The binder covers a surface of a 4'-phosphopantetheinyl transferase domain-containing protein from Agaricomycetes that is assembled from helices, strands and the loops between them. This surface mixes aliphatic and aromatic side chains with polar and positively charged ones, and the binder is a nanobody (VHH) of 120 residues. All structures and binding effects described here are inferred by computation, and none has been observed experimentally.

Target sequence: MAILGIGVDLVNIPRITALLSRRDSQRFASRILSPDELALWQSIPLNRRVQFLAVRWGVKEAAYKAMFPVVRPTWKDLTYHGAKVADDGQWLKPSLTYRPPASSIPVIGRIHVSVSHDADYVYASVLVDGYS

Starting nanobody sequence: QVQLQESGGGLVQPGGSLRLSCAASGSITRFDDMGWYRQAPGKQREQVATIEYGGITEYADSVKGRFTISRDNAKNTVYLQMNSLKPEDTAVYYCNAYAPTRFFGEIVSWGQGTQVTVSS

The predicted pose of the binder on its target:
């Protein structure tokens, strides 16, 4: 199984803060977040929303870079899940799901994602397996 | 695996007071943020007050000076003291709890809501 691509992105959190302060934050977030992510964003405290958005921004930018030009995902086609606990009590690693609006794609395999944060920056890395 | 149990709602006259309580139980022993939201008929749910584990609070402008949020970390319980109540405070009040997980995940829970009615 070959690698289709790798993408990385570095996000300056104060820049996301500035974008949210210059715009209707709900309208701006709805352009970036998938429906599931938007619902979650609306359910977290206001002071937590900038980092939430910065992470999804970085992950989706990295994903686009990993998939381009074979696949050109939109913001809403992608959903990021941080670590969560499965029904059996096991921790699940973070994941990125690709759900395009139209039938598409035998050309991509698994999507691998990792996110880190230090100071004002979020770093996102996405690796996409090829379809064999 | 988190349940939020609300109590303390009811009917009160304008100028009156109520104290809401919300206890969290289940698999999570610490919530970074707990808070109260409300939804009046025909309106969107809005954040009323939040309190961080360390005590930092935030209030909606419409309730500043009248409402006080507090928490008991040992009991995983958040309280909302509502004083000088007005008819416009009439809404369903929802408890909310938030905890971050590793790799920028989150656990978010909502209570079922408790009705607060301030009769004019």
């Amino acid at each position: 199984m070959a690698i289709l691509g790798i993408g990385v992105d570095l996000v300056n959190i104060p820049r996301i803060t500035a974008l949210l302060s210059r715009r209707d934050s709900q309208r701006f977030a709805s352009r970036i977040l998938s429906p599931d992510e938007l619902a979650l964003w609306q359910s977290i405290p206001l002071n937590r929303r900038v980092q939430f958005l910065a992470v999804r921004w970085g992950v989706k930018e990295a994903a686009y870079k990993a998939m381009f030009p074979v696949v050109r995902p939109t913001w809403k086609d992608l959903t990021y899940h941080g670590a969560k606990v499965a029904d059996d009590g096991q921790w699940l690693k973070p994941s990125l799901t690709y759900r395009p609006p139209a039938s598409s794609i035998p050309v991509i395999g698994r999507i691998h994602v990792s996110v880190s944060h230090d100071a004002d920056y979020v770093y996102a890395s996405v690796l996409v397996d090829g379809y064999s | 695996q988190v349940q939020l149990q609300e109590s303390g709602g009811g009917l009160v006259q304008p100028g009156g007071s109520l104290r809401l309580s919300c206890a969290a139980s289940g698999s999570i022993t610490r919530f970074d943020d707990m808070g109260w939201y409300r939804q009046a008929p025909g309106k969107q749910r809005e954040q009323v007050a939040t309190i961080e584990y360390g005590g930092i609070t935030e209030y909606a402008d419409s309730v500043k000076g009248r409402f006080t949020i507090s928490r008991d970390n040992a009991k995983n319980t958040v309280y909302l003291q509502m004083n000088s109540l007005k008819p416009e405070d009439t809404a369903v009040y929802y408890c909310n709890a938030y905890a971050p997980t590793r790799f920028f995940g989150e656990i978010v829970s909502w209570g079922q809501g408790t009705q607060v009615t301030v009769s004019s």

Residues are numbered sequentially along each chain, without an antibody numbering scheme. Each mutation is made in the nanobody, and each mutant is compared with the current lead, which is initially the starting design.

The first mutant combines D33→F in CDR1 with Y98→H, R102→G and G105→P in CDR3, and ranks far worse. In the current lead, D33 forms a salt bridge with target R48, Y98 lies against target I44, P45 and R48, and the backbone of R102 hydrogen-bonds to that of target A83. The mutations remove a charge, shrink a ring and alter the flexibility of the loop. No reliable pose emerges, and the loss cannot be assigned to any one of them.

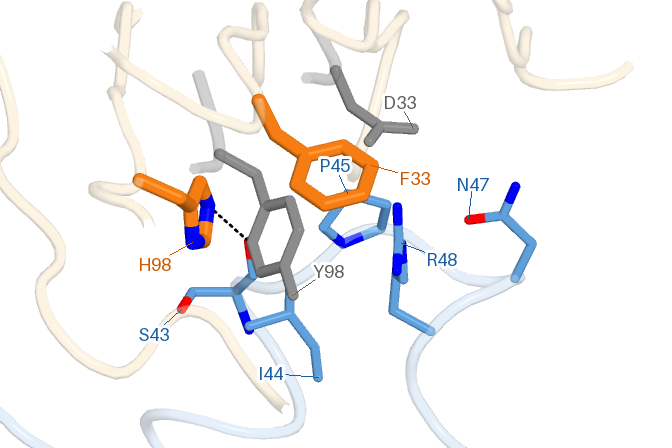
Y98→H and D33→F near target I44, P45 and R48, with old side chains in gray, new ones in orange and target residues in blue. Only one of the repeated predictions is pictured each time, with dashes for its possible hydrogen bonds; the text counts only contacts that most of the models share.

Y98→I, made alone, gives a large predicted loss. The tyrosine offers a broad, flat face to target I44, P45 and R48, whereas the isoleucine mutant has no dependable placement. Hydrophobicity alone therefore seems insufficient here, perhaps because a short, branched side chain cannot span the same patch.

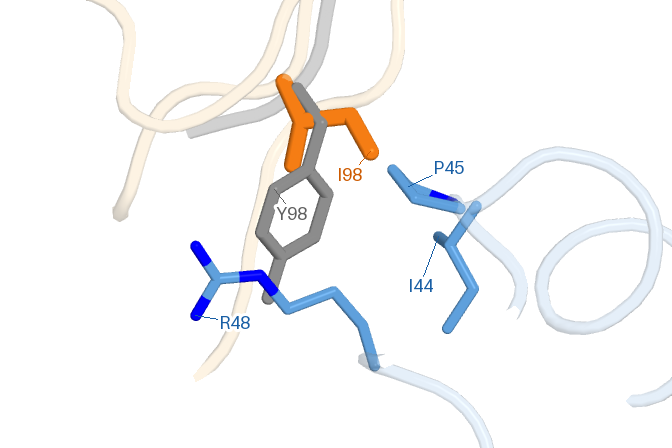
Y98→I laid onto the earlier design's pose, beside target I44, P45 and R48.

With F104→R in CDR3, the nanobody is expected to be a much weaker binder. F104 rests among target Q51, V55, V115, S116 and H117, and its replacement leaves the pose uncertain. A plausible reason is the cost of burying a charge against the valines, on a surface that already carries R56 nearby.

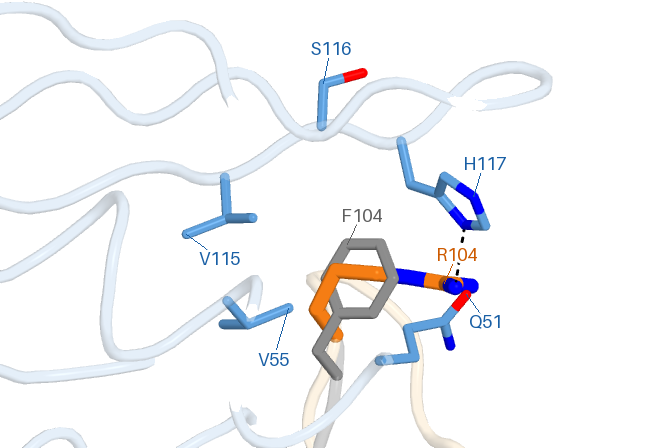
F104→R among target Q51, V55, V115, S116 and H117.

The single mutation D33→L also ranks far worse. Leucine cannot reproduce the salt bridge to target R48, and its shape may fit poorly beside target P45, which the aspartate touches. Without a credible model of the complex, these explanations cannot be separated.

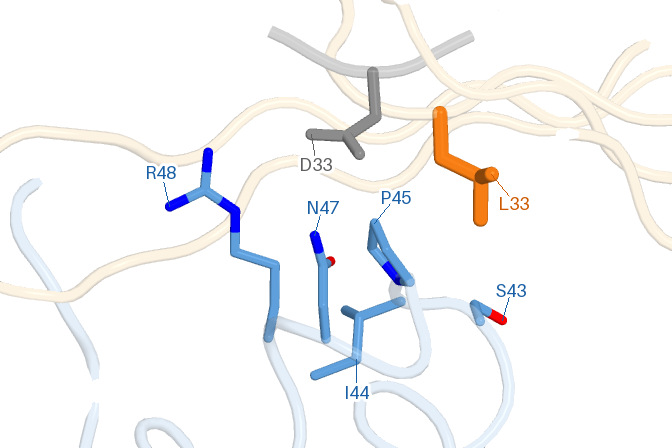
D33→L beside target P45, N47 and R48.

The next mutant carries E58→N in CDR2 with P100→M, R102→P and F104→G in CDR3, and yields a predicted gain. Position 58 gives up only a marginal contact. M100 just reaches target Q51 and H117, where the proline made no stable contact, and P102 exchanges the backbone hydrogen bond to target A83 for packing against target W91. G104 retains only faint contact with the region that the phenylalanine filled.

Elsewhere, nanobody I28 and I107 also come to rest on W91, while T101 packs against A83 instead of hydrogen-bonding to its backbone. Relocating a proline and adding a glycine may let the loop settle around the exposed tryptophan, although no mutation is tested separately. All four are carried forward in the current lead.

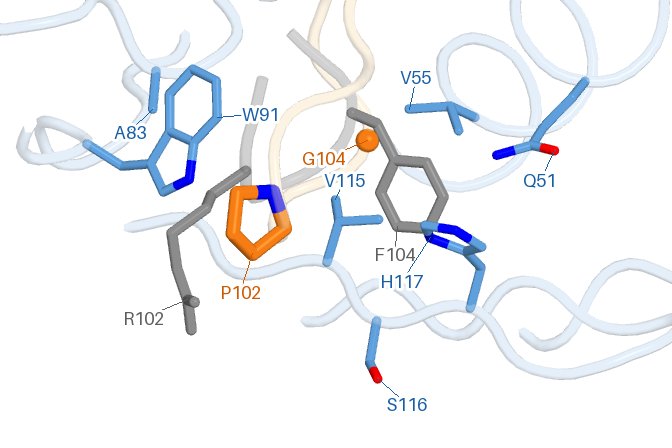
F104→G and R102→P near target V55, A83, W91 and H117.

Adding D33→V, T57→A, N58→D and F103→Y produces a mutant that ranks better and becomes the current lead. V33 loses the salt bridge but packs against both target P45 and R48, so an acid at this position is dispensable in this background. Compact valine may fit where leucine does not. CDR2 positions 57 and 58 make no persistent contact before or after. Y103 keeps the backbone hydrogen bond to target Y80 and the packing on target P94 but leaves target W91, and nanobody V108 loses contact with target S43. These changes do not clearly account for the gain.

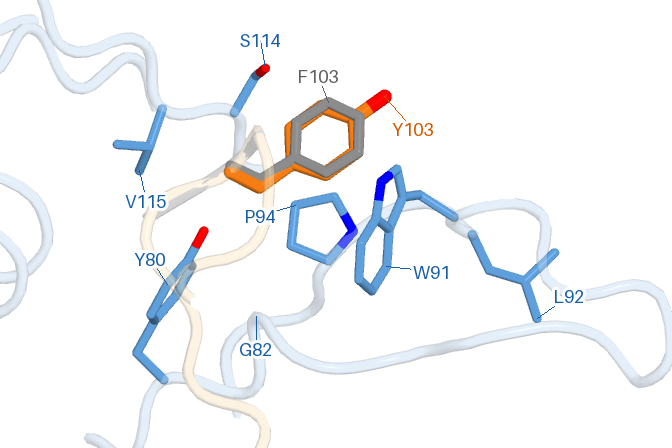
F103→Y near target Y80, W91 and P94.

E106→Y in CDR3 brings a large predicted loss. The glutamate packs against target F52 and pairs its carboxylate with target R56. Tyrosine could in principle stack with the phenylalanine, but it is bulkier and cannot form the salt bridge, and no convincing pose is found. The result suggests that charge complementarity matters at this position.

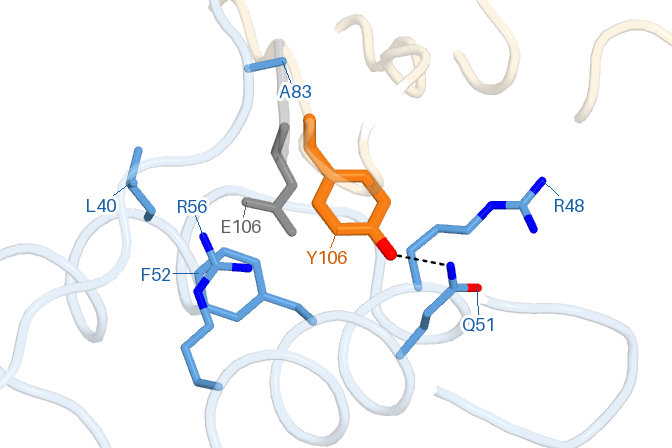
E106→Y near target F52 and R56.

A mutant with V33→D, G54→D, M100→L and Y103→F is expected to bind much more weakly. In the current lead, M100 packs on target Q51 and H117, and branched leucine may lack the reach of methionine. G54 in CDR2 has no lasting contact, while the other mutations restore residues present in earlier leads. The complex is too uncertain to reveal which change is responsible.

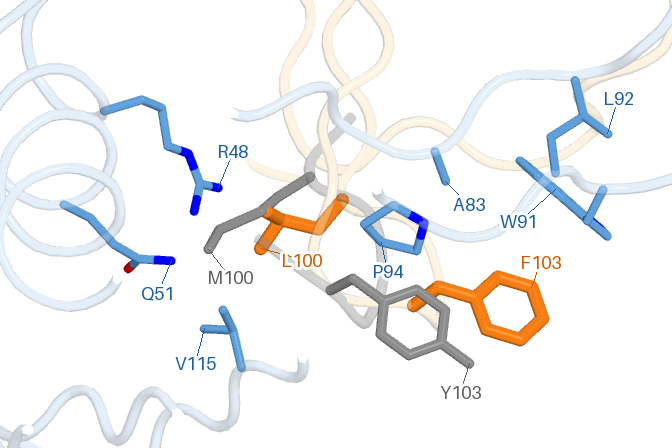
Y103→F and M100→L near target Q51, W91 and P94.

Together, Y98→I, Y103→N, G104→E and G105→S rank far worse, again without a trustworthy pose. Y98→I is already unfavorable alone in the starting design and may suffice as an explanation. In addition, asparagine removes the ring that meets target P94, and both glycines acquire side chains. These include G104, whose backbone hydrogen-bonds to target R56 in the current lead.

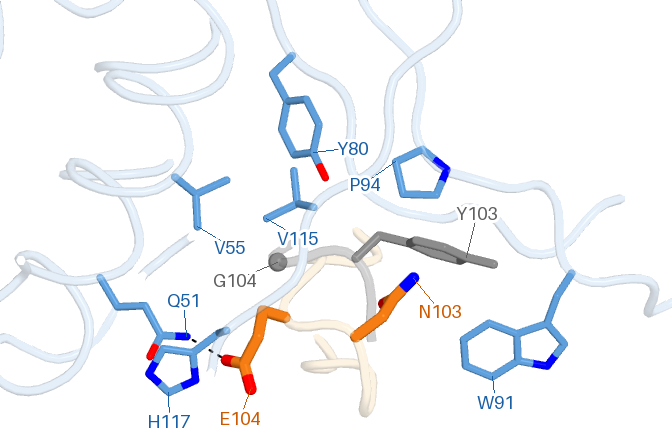
G104→E and Y103→N near target V55, Y80, P94 and H117.

The CDR3 mutations P102→M, G104→L, G105→S and I107→L lead to a large predicted loss, and here the new contacts can be examined. L104 fills the site at target V55, V115, S116 and H117 in place of the glycine's bond to R56. S105 packs on target G82 and A83 and hydrogen-bonds to the A83 backbone, and nanobody Y103 also gains contact with A83.

However, M102 and L107 both lose target W91, with L107 leaving A83 as well. Nanobody M100 separates from Q51 and H117, and T101 loses its hydrogen bond to the G82 backbone. Filling the valine-lined site apparently fails to compensate for disturbing the rest of the loop.

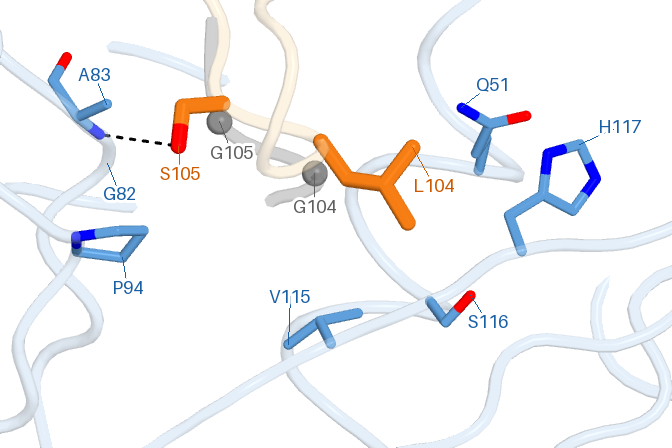
G104→L and G105→S near target G82, A83, V115 and H117.

Combining Y98→F, P102→L, Y103→D and G105→P gives a design that ranks far worse and cannot be placed reliably. Position 98 loses only its hydroxyl, but the proline against target W91 is replaced and the ring against target P94 becomes a small acid. Proline at 105 also restricts a backbone that lies close to target G82 and A83. Any of these could contribute.

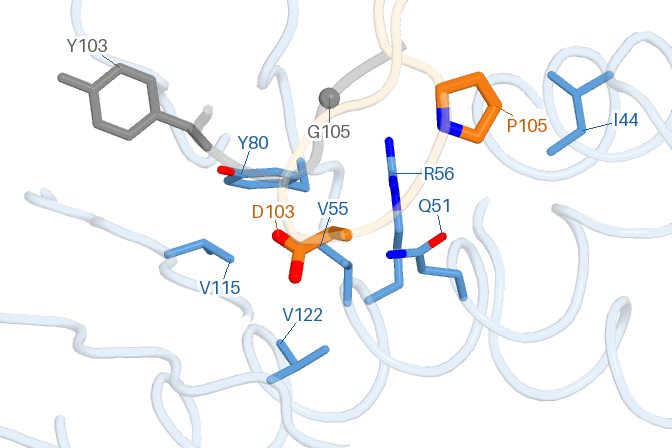
Y103→D and G105→P laid onto the earlier design's pose, near target V55, R56 and Y80.

With E52→I in CDR2 and M100→S, Y103→M and I107→L in CDR3, a much weaker binder is expected. E52 hydrogen-bonds to target N47 and forms a salt bridge with target R48, and isoleucine does neither. S100 no longer reaches target Q51 or H117. M103 still meets target P94 but loses the backbone bond to Y80, and L107 keeps target W91 but not A83. Nanobody T101 also loses its bond to target G82. A hydrogen bond gained between framework W110 and target S43 seems too little to offset this widespread loss of contact.

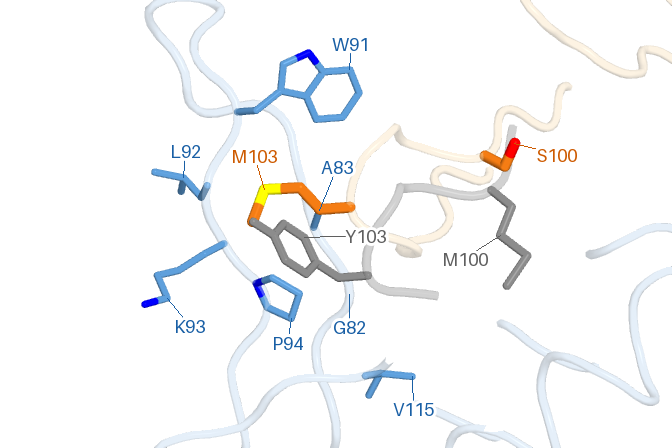
Y103→M and M100→S near target G82, A83, W91 and P94.

A99→L in CDR3 ranks better as a single mutation, and is retained in the current lead. The alanine makes no consistent contact, whereas leucine reaches target W91, whose broad indole ring suits a nonpolar partner. Nanobody T101 gains a backbone hydrogen bond to target H117, although I28 leaves W91 and I107 leaves A83. The gain probably reflects better coverage of the tryptophan together with a small adjustment of the loop.

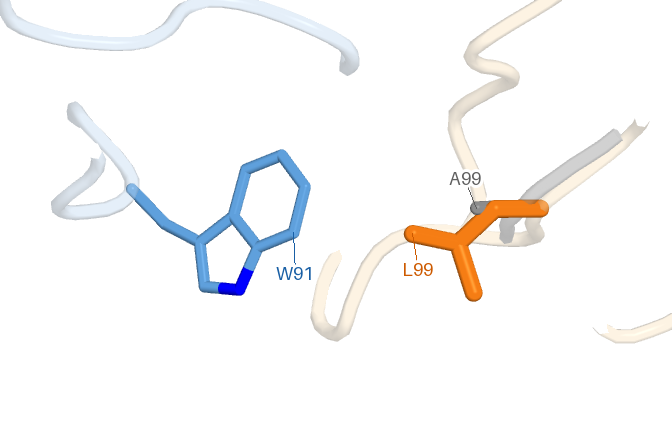
A99→L beside target W91.

A large predicted loss follows from D32→S, E52→D, Y98→E and E106→R, for which the pose is unresolved. D32 in CDR1 only grazes target R48, but the other positions are more closely engaged. Aspartate shortens the acid that reaches target N47 and R48, and glutamate removes the ring beside target I44 and P45. Arginine at 106 would face target R56 with a like charge, a probable source of repulsion.

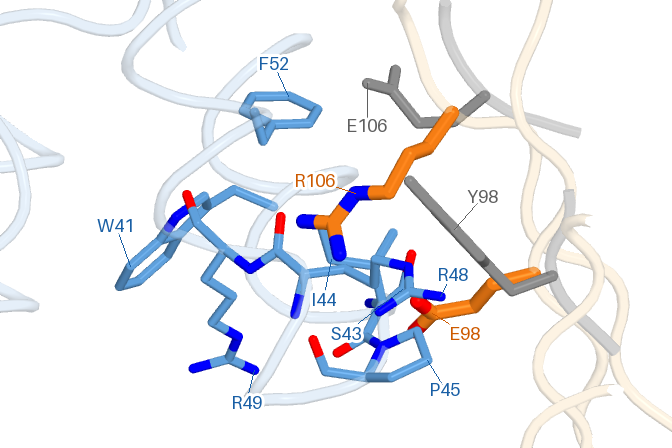
Y98→E and E106→R laid onto the earlier design's pose, near target I44, P45, R48 and F52.

The mutant bearing D32→N, Y98→F, M100→L and V108→L ranks far worse, although each mutation is conservative. It neutralizes a charge near target R48, removes the hydroxyl of Y98, reshapes the side chain against target Q51 and H117, and enlarges the one against target L40. No well-defined complex is obtained. Y98→F and M100→L each recur from earlier unfavorable mutants, but neither is isolated.

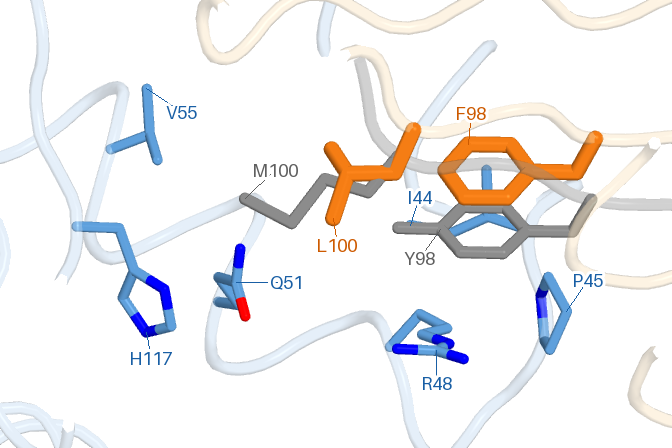
Y98→F and M100→L near target I44, P45, Q51 and H117.

V33→D, M100→L, Y103→G and E106→D together are expected to make a much weaker binder. Glycine removes the ring that contacts target P94, and aspartate at 106 may be too short to reach target R56 while packing on F52. The changes at 33 and 100 repeat a pairing already seen in a predicted loss. With no secure pose, their separate effects remain unknown.

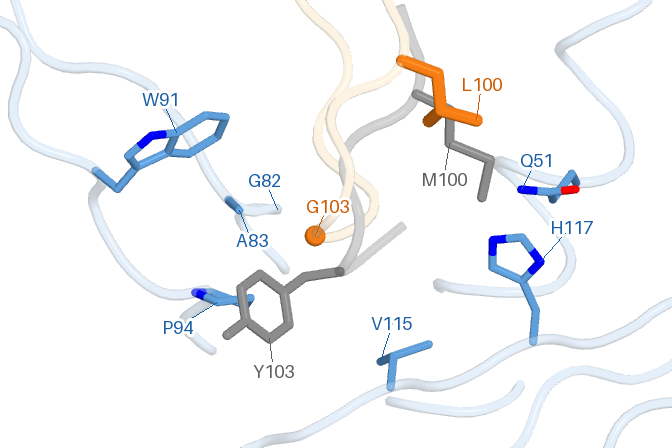
Y103→G and M100→L near target Q51, P94 and H117.

The best design overall is the lead obtained with A99→L, which ranks far better than the starting nanobody and has a confidently predicted interface. Relative to the start, it carries D33→V, T57→A, E58→D, A99→L, P100→M, R102→P, F103→Y and F104→G.

Final nanobody sequence: QVQLQESGGGLVQPGGSLRLSCAASGSITRFDVMGWYRQAPGKQREQVATIEYGGIADYADSVKGRFTISRDNAKNTVYLQMNSLKPEDTAVYYCNAYLMTPYGGEIVSWGQGTQVTVSS

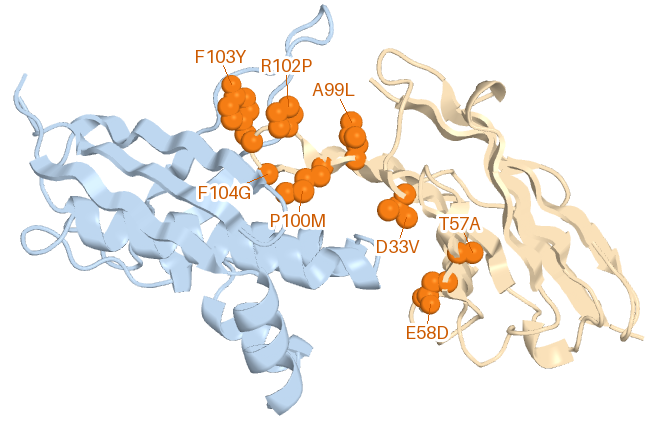
The final complex, with the target in pale blue, the nanobody in pale orange and side chains that differ from the start as orange spheres.

The predictions favor a binder whose CDR3 surrounds target W91 with nonpolar groups, supplied here by L99, T101, P102 and I107, with L99 the only one supported by a single mutation. They also favor tyrosine at 98 against target I44, P45 and R48, and glutamates at 52 and 106 paired with target R48 and R56, respectively. With less direct evidence, they favor compact valine at 33, long and flexible methionine at 100 against target Q51 and H117, and an aromatic ring at 103 against target P94. Glycines at 104 and 105 accompany a loop that forms hydrogen bonds through its own backbone to target R56, Y80 and H117.

The mutations most clearly disfavored are leucine at 33, isoleucine at 98, arginine at 104 and tyrosine at 106, each a large predicted loss on its own. Leucine at 100 and proline at 105 appear only in poorly ranked combinations and warrant caution. The predictions also argue against filling the site at target V55 and V115 when doing so comes with a loss of contact with W91.